Designing a helical minibinder against FliJ

The target is the flagellar protein FliJ from Pirellulaceae, and the site is a mostly helical stretch with mixed chemistry. Leucine, valine, methionine and isoleucine side chains lie among arginines, glutamines, an aspartate and a histidine. A binder has to cover the nonpolar groups while leaving the polar ones with water or a suitable partner.

Target sequence: MDLRGRERDEAGAEVGKALEAIQRINEQIQEIDSQRESIRTAQAQTLQQASVSVDQMLHQGRYDVQLHADQISLQQTLGQLNQELERRREKLVSAEAEVKRLERLRETQLAEHRSMEAKQEQAEADDLTSARVLMRRRAMAAQSKETRR

Starting binder, 92 residues: SDDDDDEEARRMKEAIKEEFKELKDLVKSLKSSPGGKTEETKKELMDLVKENGEWFKMLMKKVNKLLGDDDFDDDDDEEFVEKEVKEVMDAI

The binder meets the site mainly through its first two helices. All structures here are computed, and every shift in binding is a prediction, with no measurement behind it. Each trial mutates the best design so far, called the parent sequence, and is compared with it.

Trial 1. E19H and L30V are made together in the binder's first helix. Glu19 forms a salt bridge with target Arg62, and Leu30 rests against target Ala69 and Ile72. The variant is expected to be a much weaker binder, and both mutations are dropped. It cannot be placed reliably on the target, so its contacts are unknown. Histidine lacks the negative charge that suits arginine, and valine has a shorter reach than leucine. Either change could be responsible.

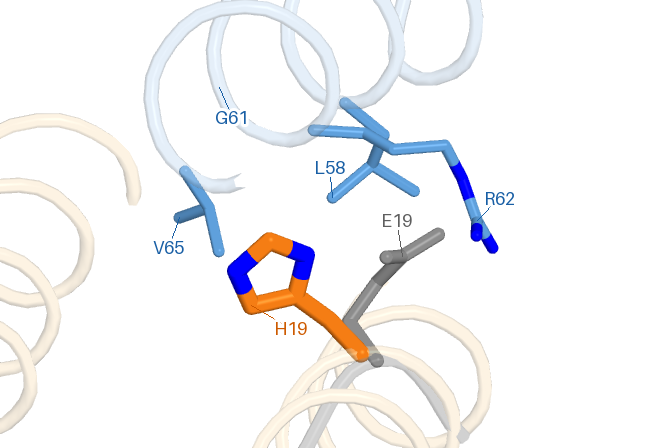
E19H with the variant laid onto the parent's pose, showing the old side chain in gray, the new one in orange, and target Leu58, Gly61, Arg62 and Val65 in blue. The close-ups each come from a single predicted structure, whose polar contacts are dashed; the text follows the consensus of the predictions, so the two can differ.

Trial 2. L48E and E51L exchange a nonpolar and an acidic side chain in the second helix. Binder Leu48 lies against target Val65, His68 and Ile72, while Glu51 makes a salt bridge with target Arg36 and a hydrogen bond to His68. A much weaker binder is expected, and the parent sequence stays. No dependable complex emerges. The composition is unchanged, but the swap probably puts a carboxylate against a nonpolar patch and leaves Arg36 without its partner. The two costs cannot be separated.

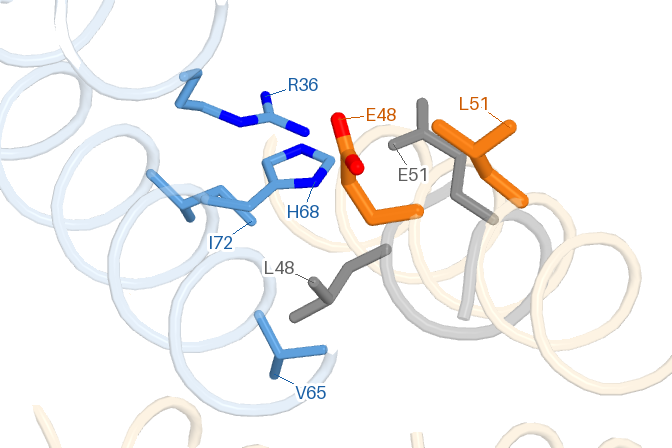
L48E and E51L, overlaid on the parent's pose, with target Arg36, Val65, His68 and Ile72.

Trial 3. A15Y puts a large aromatic ring in the first helix, where binder Ala15 only grazes target Leu58. This design is expected to bind far more weakly and is set aside. Its position on the target is uncertain. A light contact need not mean there is room to fill, and tyrosine may be too bulky here.

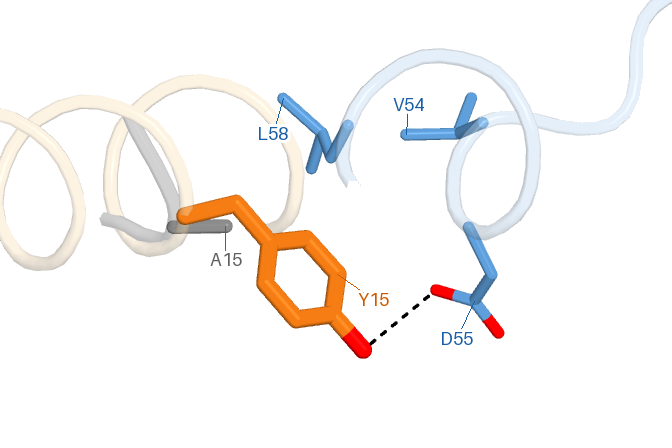
A15Y beside target Val54, Asp55 and Leu58.

Trial 4. L23N replaces a first-helix leucine that makes only slight contact with target Val65. The prediction is for a much weaker binder, so Leu23 stays. The variant has no well-defined binding arrangement, and the loss of so light a contact hardly explains the result. Leucine may also support the binder's own fold, whereas asparagine is polar and less suited to a helix.

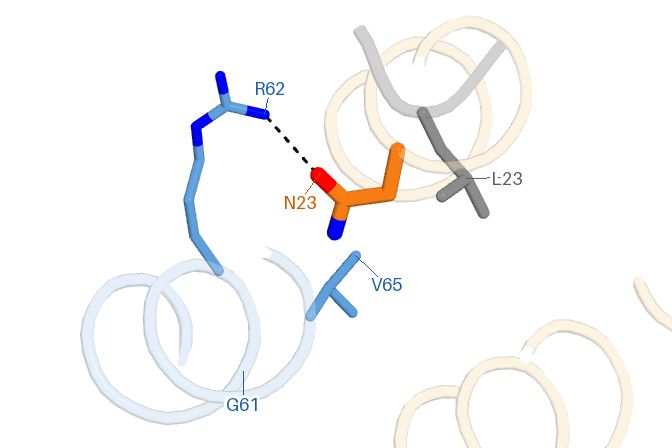
L23N with target Gly61, Arg62 and Val65.

Trial 5. L30I changes only the branching of the binder side chain that meets target Ala69 and Ile72. The isoleucine variant is expected to be a weaker binder and is not kept. Here too the placement is unreliable. Because the two residues have the same size and similar hydrophobicity, shape is the likely issue. Isoleucine branches next to the backbone, as does the valine of trial 1, and may fit this spot less easily.

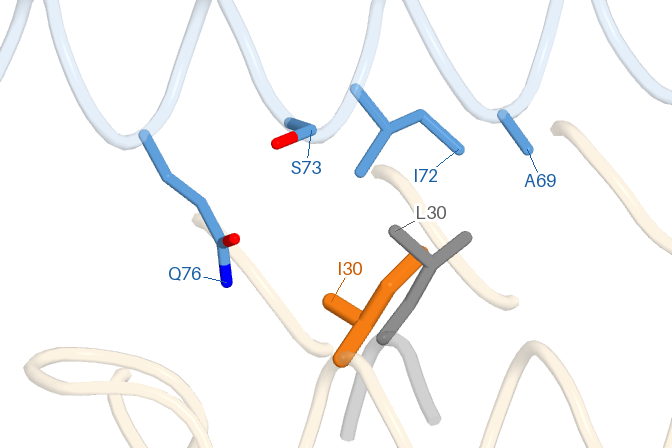
L30I with target Ala69, Ile72, Ser73 and Gln76.

Trial 6. F56M substitutes a flexible chain for the second-helix ring that lies against target Leu58. Much weaker binding is expected, and the parent sequence keeps Phe56. The calculation does not settle on a trustworthy complex. Methionine is still nonpolar, so the broad, rigid face of phenylalanine probably matters, either for covering Leu58 or for holding the binder's helices together.

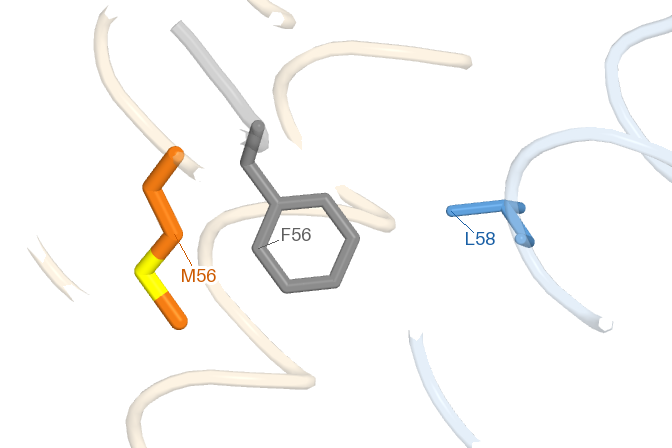
F56M next to target Leu58.

Trial 7. L48M makes the second-helix side chain facing target Val65, His68 and Ile72 longer and unbranched. The result is expected to be a much stronger binder, and it becomes the parent sequence. Met48 lies against target His68 and Ala69. The hydrogen bond to His68 also changes hands, from binder Glu51 to binder Glu44. Methionine's flexibility plausibly lets it settle closer to the small Ala69 and allows the neighbors to rearrange, while keeping the nonpolar character that the glutamate in trial 2 gave up.

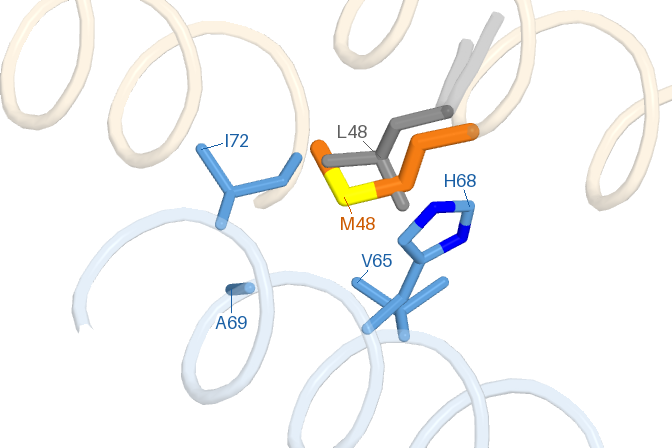
L48M among target Val65, His68, Ala69 and Ile72.

Trial 8. K62Y alters a lysine farther along the second helix. Binder Lys62 hydrogen-bonds to the backbone of target Leu47 and Gln49 and leans against Leu47 and Val52. With tyrosine, the design is expected to be a far weaker binder, and the mutation is discarded. Tyr62 keeps the bond to Gln49 and touches target Met57, but loses Leu47 and Val52. Elsewhere, binder Ile16 and Glu19 reach target Leu58, Met48 shifts from Ala69 to Ile72, and Asn52 leaves Val65. Lysine's slender chain and ammonium tip probably suit the backbone carbonyls where the target's helix gives way to a loop, and the new contacts apparently do not compensate.

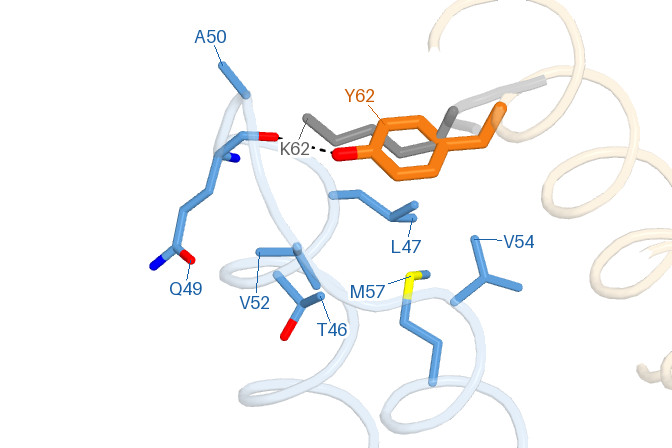
K62Y with target Thr46, Leu47, Gln49, Ala50, Val52, Val54 and Met57.

Trial 9. M12N places a short amide in the first helix, where binder Met12 touches target Val54. Expected binding is much weaker, so the parent sequence is unchanged. Asn12 still meets Val54, and Met48 gains contact with target Ile72. However, the hydrogen bonds from binder Glu44 to target His68 and from binder Trp55 to the backbone of target Met57 disappear. An amide is a poor match for valine, and the distant losses suggest a shift of the whole binder.

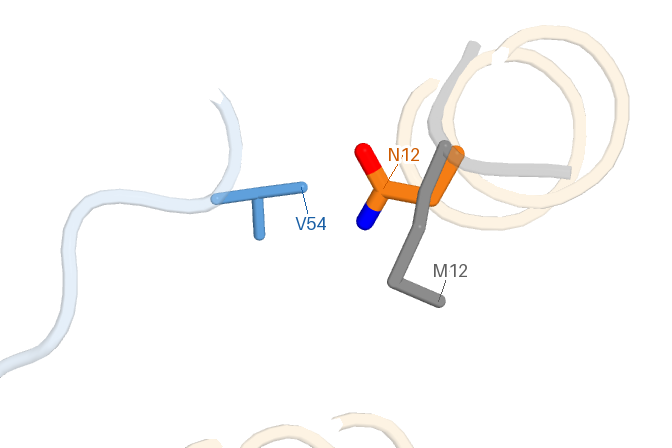
M12N beside target Val54.

Trial 10. W55S removes the large ring system from the middle of the second helix. Binder Trp55 spreads across target Gln43, Leu47, Met57 and Gln60 and hydrogen-bonds to the Met57 backbone. The serine variant is expected to be a much weaker binder and goes no further. No credible bound arrangement is found. Serine is presumably too small either to cover this surface or to reach the backbone partner.

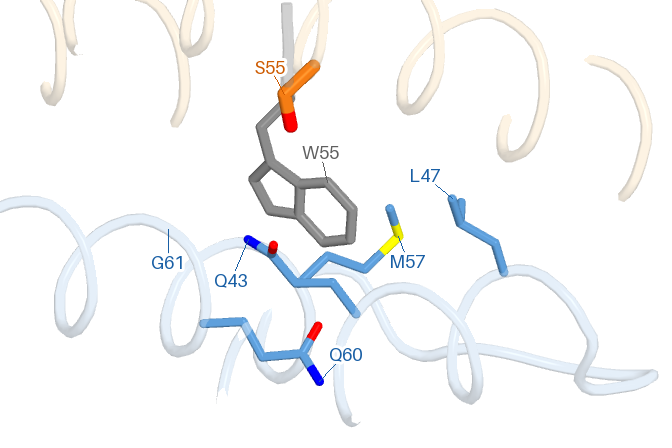
W55S, overlaid on the parent's pose, with target Gln43, Leu47, Met57, Gln60 and Gly61.

Trial 11. L30Y and G35L enlarge a residue in the first helix and another in the loop that follows. Binder Leu30 contacts target Ala69 and Ile72, and its backbone hydrogen-bonds to target Gln76, which binder Gly35 just brushes. Together the mutations are expected to give a far weaker binder, and neither is retained. The binding geometry is unresolved. Tyrosine may crowd the target helix, or the loop may need a conformation that only glycine adopts easily. This trial cannot distinguish the two.

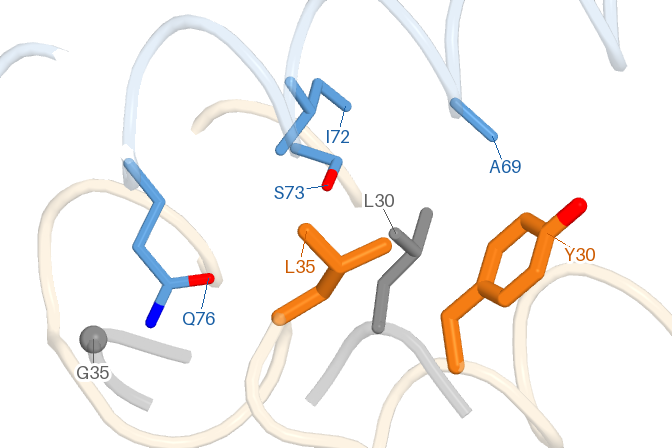
L30Y and G35L with target Ala69, Ile72, Ser73 and Gln76.

Trial 12. M12I and L23K both fall in the first helix, where binder Met12 touches target Val54 and Leu23 lightly meets target Val65. The pair is expected to make a weaker binder, and the parent sequence stands. Ile12 keeps the Val54 contact, and Lys23 lies more fully against Val65. Binder Glu19 adds close packing with target Arg62, while binder Leu66 loses target Ser51. These contacts do not clearly explain the decline. Isoleucine's shorter reach could contribute, as could a charge at position 23, where polar asparagine also fared poorly.

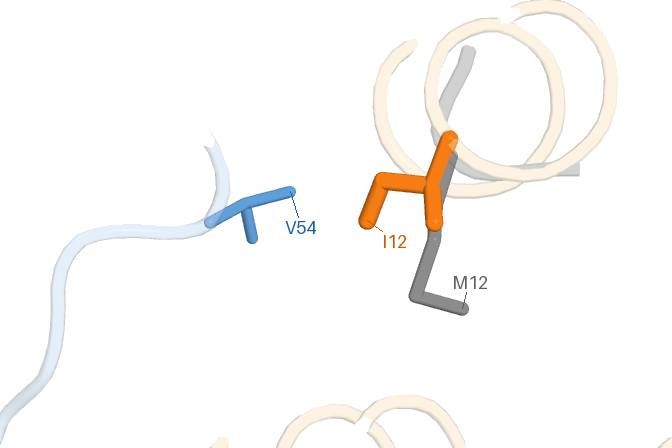
M12I beside target Val54.

Trial 13. W55Y tries a smaller aromatic residue where binder Trp55 covers target Gln43, Leu47, Met57 and Gln60 and bonds to the Met57 backbone. It is expected to be a much weaker binder, so tryptophan remains. The variant cannot be positioned with any certainty. Taken with the serine result, this suggests that the site needs the breadth of the indole and the placement of its NH, which a phenol does not reproduce.

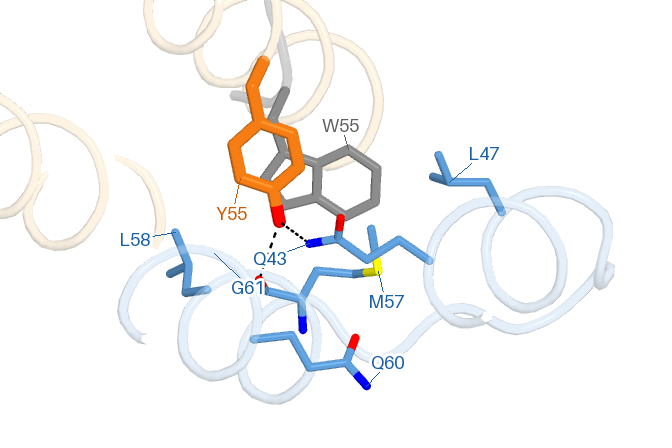
W55Y with target Gln43, Leu47, Met57, Leu58, Gln60 and Gly61.

Trial 14. E19D and L26I are conservative changes in the first helix. Binder Glu19 pairs with target Arg62, and Leu26 rests on target Ala69. The variant is expected to be a stronger binder, and both mutations pass into the parent sequence. Asp19 keeps the salt bridge and also packs against Arg62, while Ile26 only skims Val65 and Ala69. Binder Leu59 gains contact with target Val54, but the salt bridge from binder Glu22 to Arg62 and the hydrogen bond from binder Ser33 to target Gln76 are lost. The shorter side chains may let the binder sit slightly differently while preserving the charge pair, although neither mutation can be credited alone.

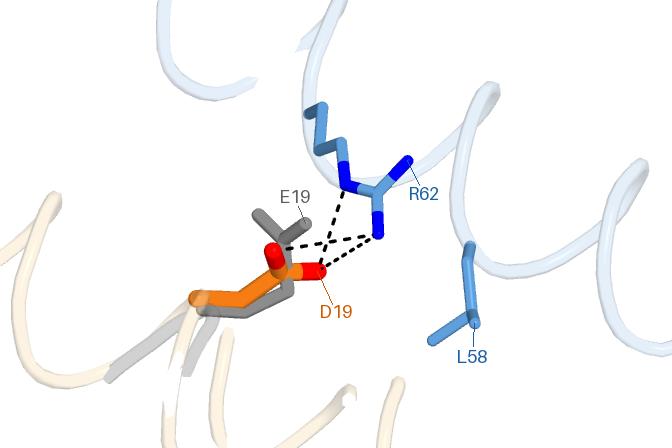
E19D with target Leu58 and Arg62.

Trial 15. L30W introduces the largest side chain where binder Leu30 now contacts target Ala69, Ile72 and Ser73, with its backbone bonded to Gln76. A far weaker binder is the expectation, and Leu30 is retained. The model gives no reliable placement. The indole is probably too big for the space. With valine, isoleucine and tyrosine also appearing in weaker predicted binders, the position seems to favor leucine's particular size and shape.

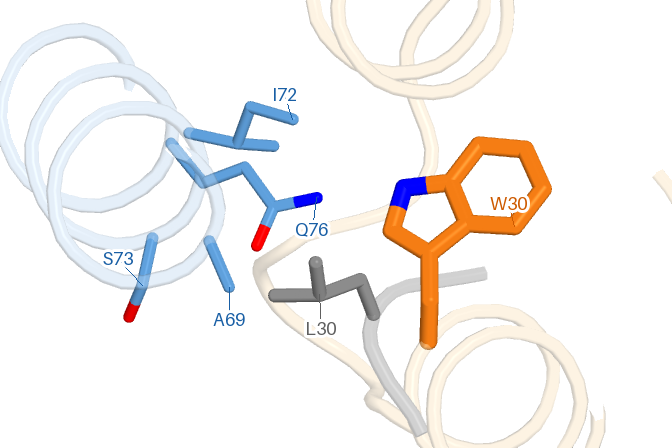
L30W, overlaid on the parent's pose, with target Ala69, Ile72, Ser73 and Gln76.

Trial 16. I26L restores the original leucine in the first helix, and E51K reverses a charge in the second. Binder Ile26 lightly touches target Val65 and Ala69, while Glu51 forms a salt bridge with target Arg36 but also lies near the like-charged Asp64. This combination is expected to be a much weaker binder and is not adopted. Leu26 regains firm contact with Ala69, and Lys51 sits near target Arg36 and Arg40. Binder Trp55 loses target Gln60, and binder Leu59 loses target Val54. Repulsion from the arginines is the likelier cause, since earlier parents accommodated Leu26, but the mutations are not tested separately.

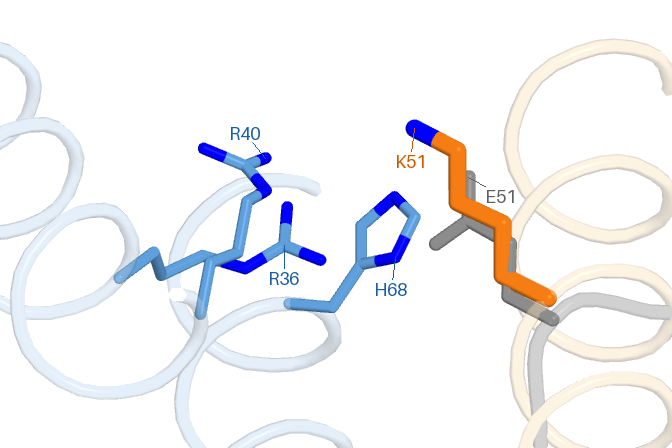
E51K with target Arg36, Arg40 and His68.

The best design overall comes from trial 14. It carries E19D, L26I and L48M, has a confidently modelled interface, and is expected to be a much stronger binder than the starting design.

Final binder: SDDDDDEEARRMKEAIKEDFKELKDIVKSLKSSPGGKTEETKKELMDMVKENGEWFKMLMKKVNKLLGDDDFDDDDDEEFVEKEVKEVMDAI

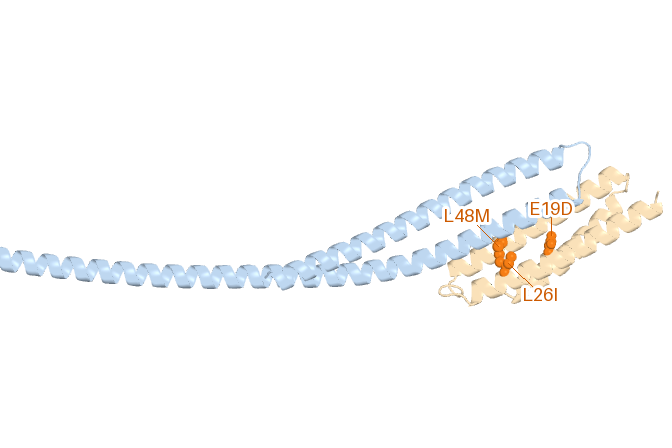
The whole final complex, with the target in pale blue, the binder in pale orange, and the side chains that differ from the start as orange spheres.

For this target, the predictions favor a strip of well-fitted nonpolar side chains. On the binder's second helix, that means flexible methionine at 48 against target His68, Ala69 and Ile72, tryptophan at 55 across Gln43, Leu47, Met57 and Gln60, and phenylalanine at 56 on Leu58. On the first helix, they favor methionine at 12 by target Val54, leucine at 23 by Val65, leucine at 30 by Ala69 and Ile72, and a small residue at 15.

Among the binder's polar residues, the predictions favor acids at 19 and 51 facing target Arg62 and Arg36, and lysine at 62 reaching the backbone of target Leu47 and Gln49. The evidence for the acids, and for isoleucine at 26, comes only from paired mutations. The changes to avoid, by these predictions, are large aromatic rings at binder positions 15, 30 and 62, polar groups at 12, 23 and 48, smaller substitutes at 55 and 56, and positive charge facing target Arg36 and Arg40.